Redesigning a minibinder against a bacterial PH domain-containing protein

The target is a PH domain-containing protein from bacteria.

Target sequence: MGTMSTKIKEWISLVREKVKNGGVSESDLDQLEQMLQVKYRRQRLLYLQATTPSIRSSVIGMAQHEPVNGSITQIEPNTDDWKYQTVHDAIVDGWQAIFFPDQRTNFDDQEIDILGYEFILQKMEIYDE

Starting binder sequence: GKRQLMQLPPELRRRVQRLIDRQEREGREIRLNVTLGGVRYEARPVLAEYEDEESPEEEPAPALELEEQ

All structures and binding outcomes here are computational predictions, and none has been checked by experiment.

The first step combines R31W, L32R and N33S in the binder, and it underperforms the starting design in silico. In the original binder strand, L32 rests against target I114, while N33 pairs its backbone with target I112 and I114. The variant has no reliable pose. Putting a charge in place of a packing leucine may disturb this strand, but the three edits cannot be separated.

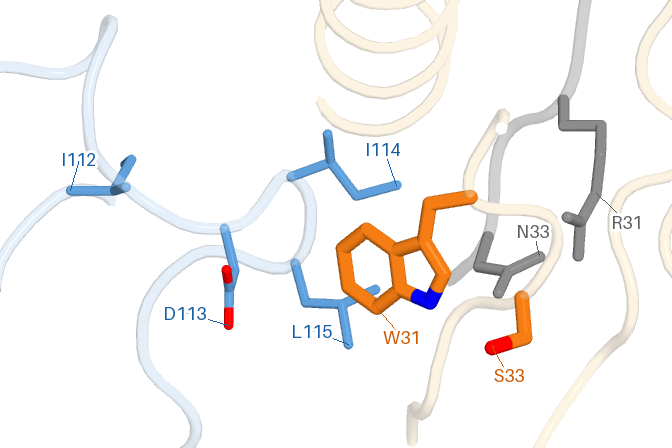
Binder edits N33S and R31W beside target I112 through L115, with old side chains gray, new ones orange and target residues blue. Throughout, dashed lines are the polar contacts of just the one model drawn; the discussion ignores those that don't recur across predictions.

Next, L36I is computed to be favorable. This binder strand position keeps its contacts with target I75 and L115, and trades target Q49 and A63 for Y47. Isoleucine branches close to the backbone, which suits a strand and may fit this hydrophobic patch better. The gain comes even though binder L32 loosens from target I114 and binder T35 loses its backbone hydrogen bond to target Q49. The L36I design becomes the incumbent, the best so far and the basis for further edits.

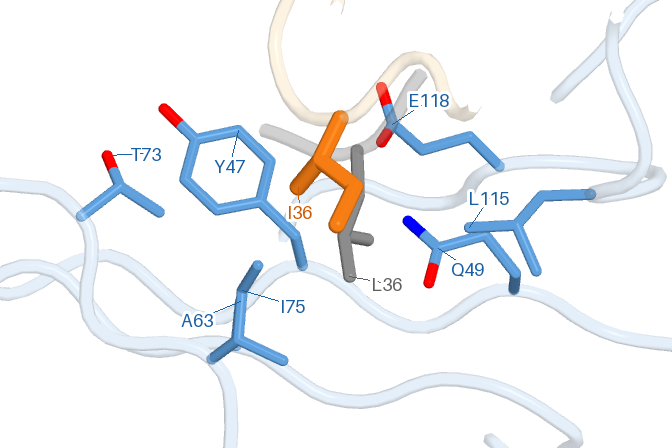
Binder edit L36I among target Y47, Q49, A63, I75 and L115.

Q7V, Y41W and L64Q together are strongly disfavored by the calculation. In the incumbent, loop residue Q7 hydrogen-bonds to target P77 and T79, while strand residues Y41 and L64 lie against target I75 and I114, respectively. The edits remove a polar side chain, enlarge a ring and make a hydrophobic contact polar. Any of these could explain why no dependable pose emerges.

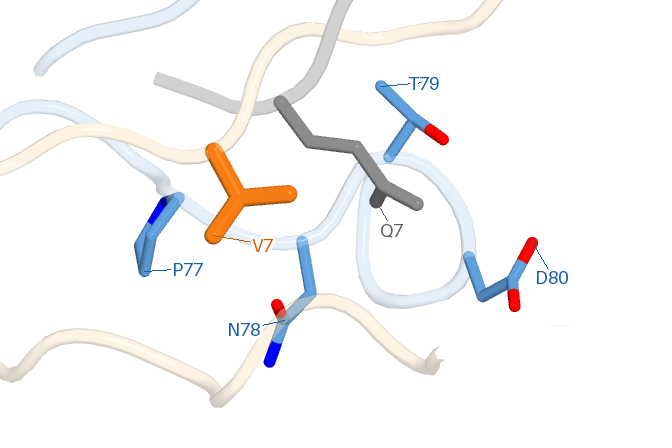
Binder edit Q7V, laid onto the earlier pose, near target P77, N78 and T79.

On its own, Q4E is expected to reduce affinity. Q4, in the binder's first strand, hydrogen-bonds to the backbone of target T73 and I75, whereas E4 only grazes I75. Glutamate cannot donate a hydrogen bond as glutamine can, which probably matters in this pose. Binder I36 also loses its contact with target Y47.

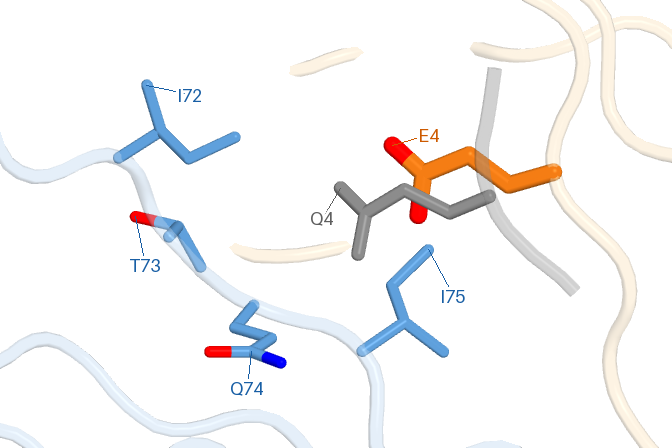
Binder edit Q4E beside target T73, Q74 and I75.

The pair R15H and Y50G is computed to be neutral, so the incumbent stays. R15 reaches from the binder helix to target F107 and hydrogen-bonds to the backbone of target I114, which the shorter histidine merely brushes. In a binder loop, glycine gives up the contact between Y50 and target N78. The contacts do not explain why these losses cost so little.

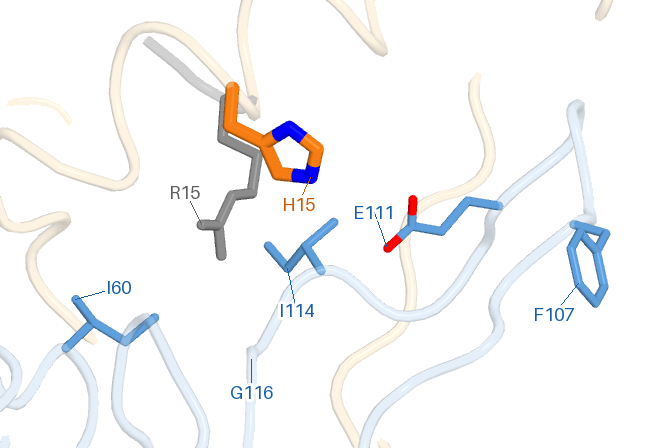
Binder edit R15H near target F107 and I114.

R28E underperforms in silico, and its pose is uncertain. R28 sits in a binder loop and has only a glancing contact with target Q110. The edit reverses its charge, but so faint a contact does little to explain the result.

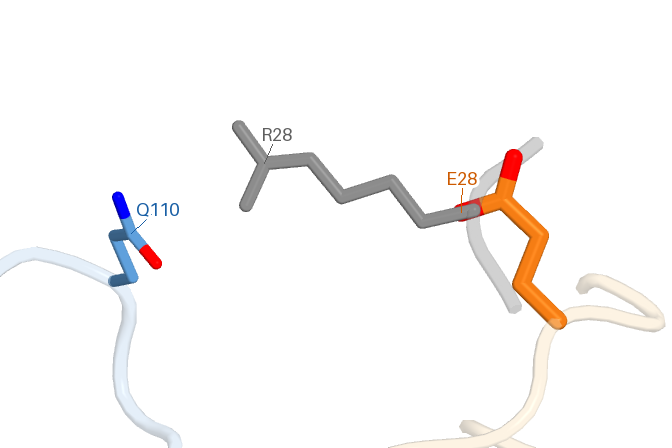
Binder edit R28E, laid onto the earlier pose, near target Q110.

A step with L19M, R28K and G37Y is expected to reduce affinity sharply. In the incumbent, helix residue L19 leans on target I112, and loop residue G37 makes a backbone hydrogen bond to target E118. The first two edits are conservative, so a bulky tyrosine in place of glycine is the natural suspect. That remains a guess, since it is not tested alone and the variant cannot be placed reliably.

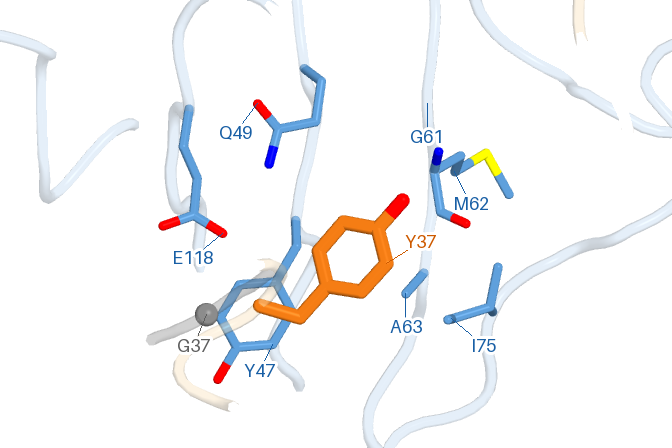
Binder edit G37Y among target Y47, Q49, I75 and E118.

The calculation disfavors M6L with Q7L. Binder strand residue L6 keeps methionine's contact with target I75 but loses target L115. L7 lies against target P77, without the hydrogen bonds that glutamine made to P77 and T79. Binder Q4 also lets go of target T73 and I75. New contacts, including binder P9 against target P77, apparently fail to make up for these losses.

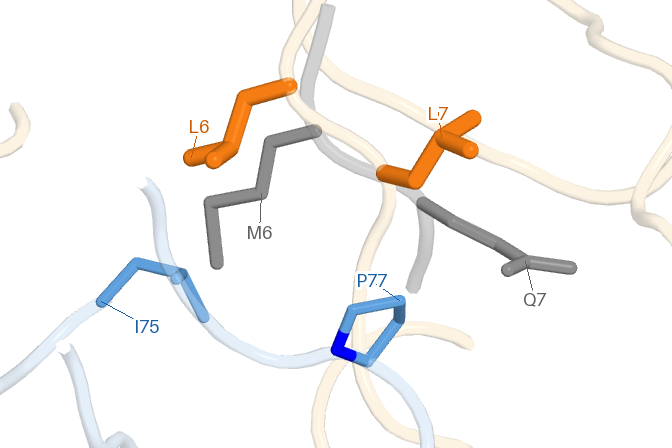
Binder edits Q7L and M6L by target I75 and P77, with the old binder laid onto the new pose.

The single edit R31D is computed to be highly unfavorable, leaving no trustworthy pose. Binder loop residue R31 only skims target Q110, E111 and I112, but this stretch is acidic, with D109 and D113 flanking it. A positive charge may help here over a distance, where aspartate would be repelled.

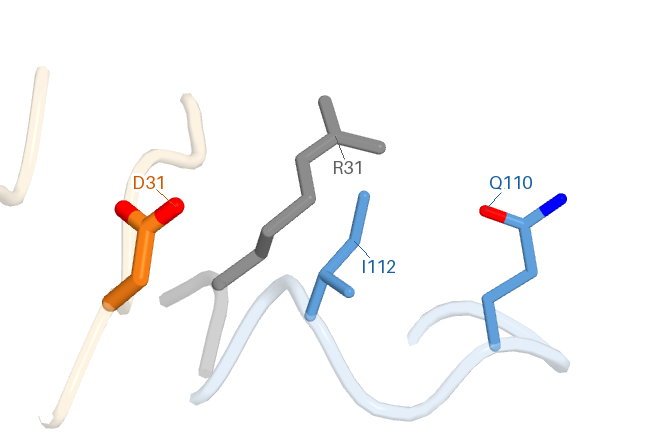
Binder edit R31D, laid onto the earlier pose, near target Q110 and I112.

Together, L12M, L32M and Y50T underperform in silico. In the binder helix, M12 extends beyond target L115 to reach I60 and I114, and strand residue M32 settles against target I114. Meanwhile, binder T50 loses target N78, and binder Q7 shifts its packing from target T79 to P77. Added hydrophobic contact does not guarantee a better prediction, perhaps because flexible methionines are costly to hold still.

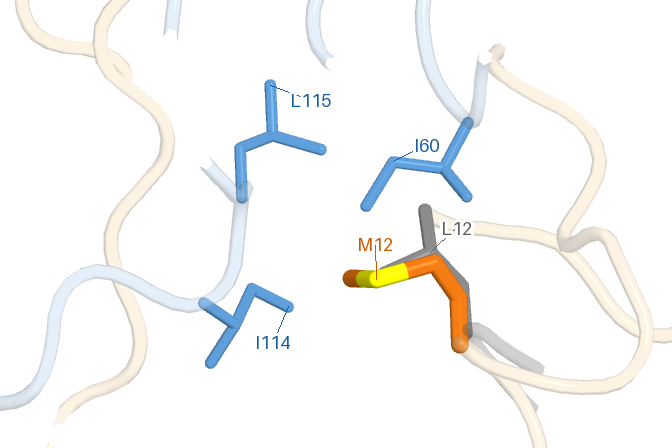
Binder edit L12M beside target I60, I114 and L115.

R31E with R40T is heavily disfavored by the calculation, and no clear pose is found. Binder strand residue R40 has no lasting target contact in the incumbent, though its removal could still contribute. The result echoes R31D and fits the idea that an acid at binder position 31 is poorly suited to the acidic stretch around target E111.

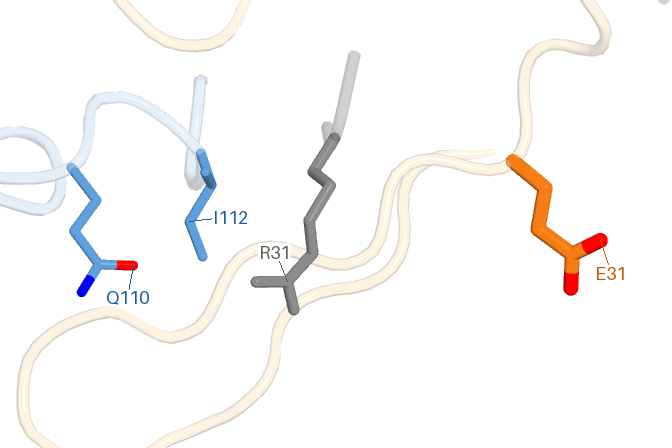
Binder edit R31E, laid onto the earlier pose, near target Q110 and I112.

Q23R and R40E are jointly expected to reduce affinity. Q23, in the binder helix, only just reaches target I112, and R40 makes no persistent contact with the target. With no reliable pose for the variant, the contacts leave this outcome unexplained.

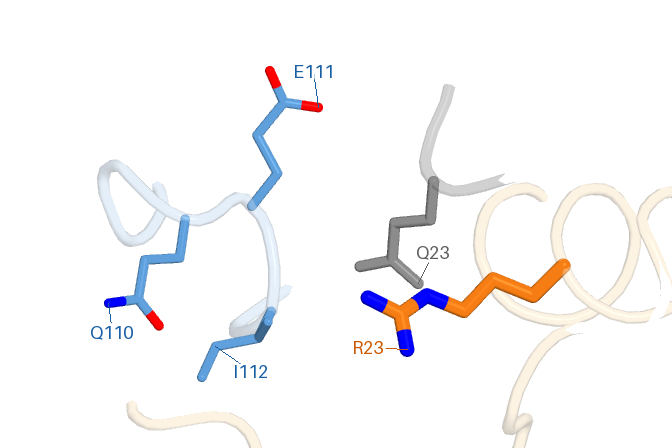
Binder edit Q23R, laid onto the earlier pose, near target Q110, E111 and I112.

The combination of Q7M and L12F is computed to be unfavorable. Binder M7 retains the backbone pairing with target P77 but loses the hydrogen bonding to target T79. Binder F12 spreads across target I60, I114 and L115, much as M12 did. Again, a design with broader contact at position 12 brings no predicted gain, although the edit at position 7 could be responsible.

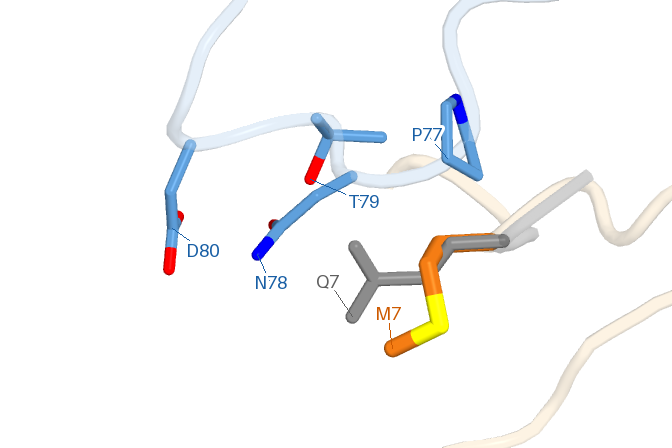
Binder edit Q7M beside target P77, N78 and T79.

M6L and Q7L return, now with V39K, and the trio outperforms the incumbent in silico. The pose shifts. Binder L6 lies against target Q74 and I75, L7 against target P77, and P9 against both I75 and P77, while binder E11 meets target I60. As before, binder Q4 loses its hydrogen bonds to the target backbone.

The two leucines lost without V39K, so that edit makes the difference in this background. Yet neither valine nor lysine at this binder strand position has a stable target contact. The effect may be indirect, perhaps through added positive charge facing an acidic target. All three edits carry forward in the new incumbent.

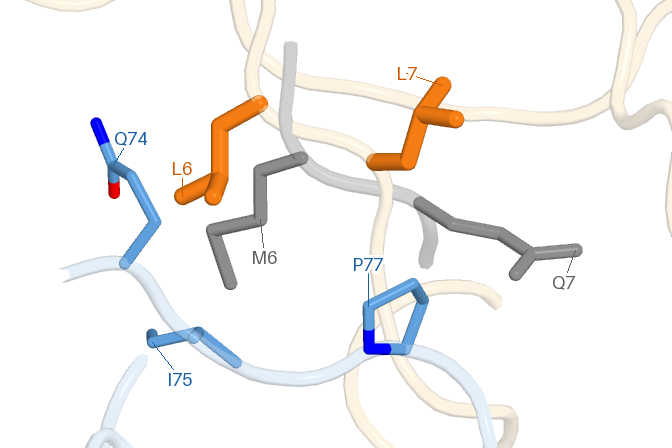
Binder edits Q7L and M6L by target Q74, I75 and P77, with the old binder laid onto the new pose.

G1H, L6F and L7Q are expected to reduce affinity greatly, and the variant has no dependable pose. Binder G1 makes no regular target contact, but L6 and L7 cover target Q74, I75 and P77. Phenylalanine may be too bulky there, or glutamine may no longer suit the shifted pose. This step cannot tell those possibilities apart.

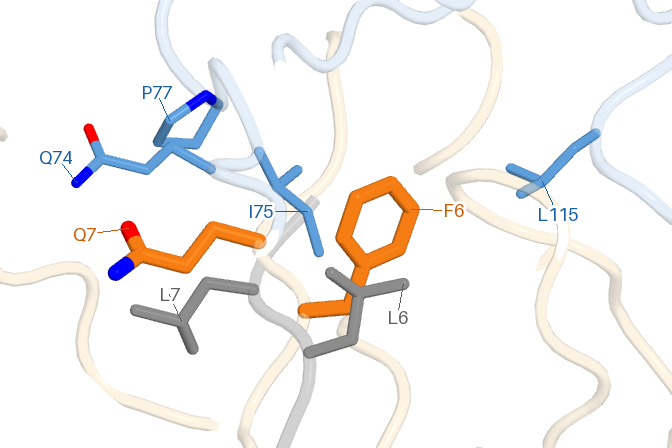
Binder edits L6F and L7Q near target Q74, I75 and P77.

R15V with V34I underperforms badly in silico. In the current pose, binder R15 lies along target I60 and I114 and hydrogen-bonds to the backbone of target D113. Binder strand residue V34 touches target E111 and L115. Valine lacks arginine's reach and isoleucine may crowd the strand, so either could account for the lack of a clear pose.

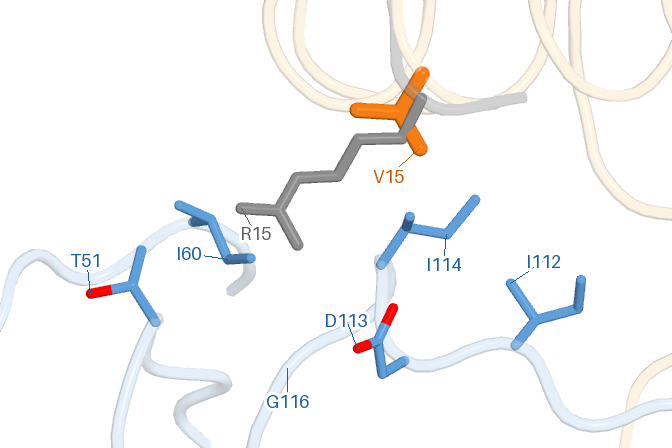
Binder edit R15V near target I60, D113 and I114.

Q4E and R28E, now made together, are favored by the calculation. Binder E4 hydrogen-bonds to target Q74 just as Q4 does in the shifted pose, and neither residue at binder position 28 holds a target contact. The contacts therefore do not explain the gain. Each edit lost when tried alone in the earlier pose, but the backbone hydrogen bonds that Q4E broke then are already gone, which may remove its cost. Both edits join the incumbent.

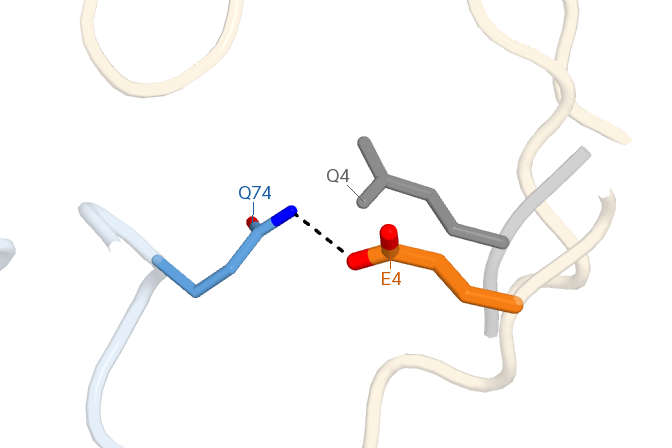
Binder edit Q4E beside target Q74.

R15A alone is computed to be very unfavorable. Alanine is too short to reproduce arginine's contacts with target I60, I114 and the D113 backbone, and no reliable pose remains. This isolates binder position 15 and suggests that R15V contributed to the earlier loss. Histidine was tolerated alongside Y50G before the pose shifted, so the need may be for a sizeable polar side chain, or may be specific to this pose.

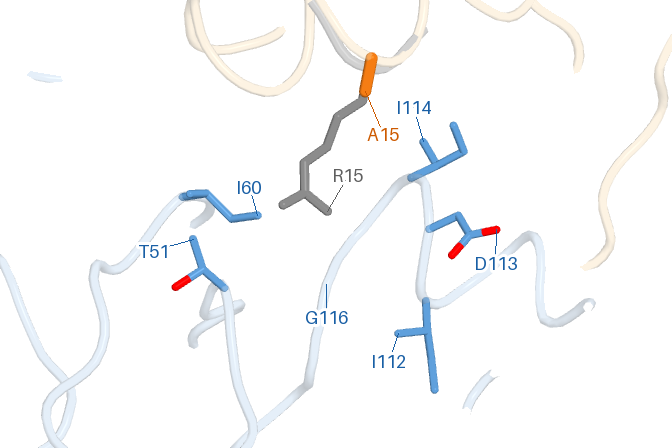
Binder edit R15A, laid onto the earlier pose, near target I60, D113 and I114.

The best design overall carries Q4E, M6L, Q7L, R28E, L36I and V39K. It is predicted to bind far better than the starting design, and its interface is modelled with confidence.

Final binder sequence: GKRELLLLPPELRRRVQRLIDRQEREGEEIRLNVTIGGKRYEARPVLAEYEDEESPEEEPAPALELEEQ

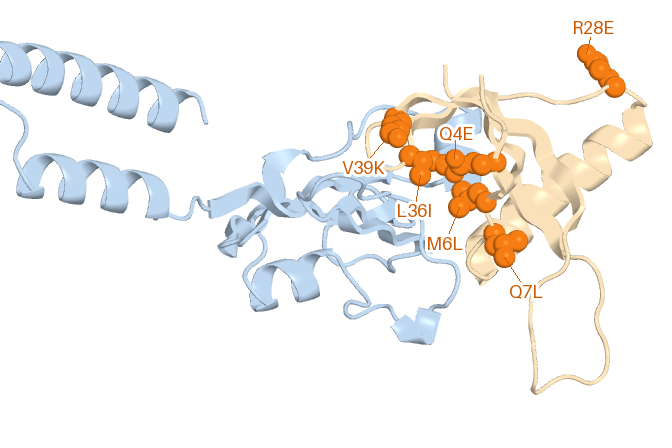
The whole final complex, with the target pale blue, the binder pale orange and side chains that differ from the start as orange spheres.

The predictions favor a binder that covers target I60, I75, P77, I114 and L115 with medium-sized hydrophobic side chains. Binder L6, L7 and P9 cover the I75 and P77 region, L12 and I36 each bridge target I75 and L115, and L19, L32 and V34 tend target I114 and L115. Polar contacts border this patch: binder E4 and Y41 hydrogen-bond to target Q74, while the binder T35 backbone and an R40 salt bridge engage target E111.

The calculation also favors arginine at binder position 15, with its long stem against target I60 and I114, and lysine at 39 alongside the leucines at 6 and 7. It disfavors small side chains at 15 and, at least in the earlier pose, acids at 31. Designs with methionine or phenylalanine at 12 or tyrosine at 37 also fare worse, though those edits never appear alone. Preferences at positions 4, 6, 7 and 28 depend on the rest of the binder, so an edit there is best judged afresh when the pose changes.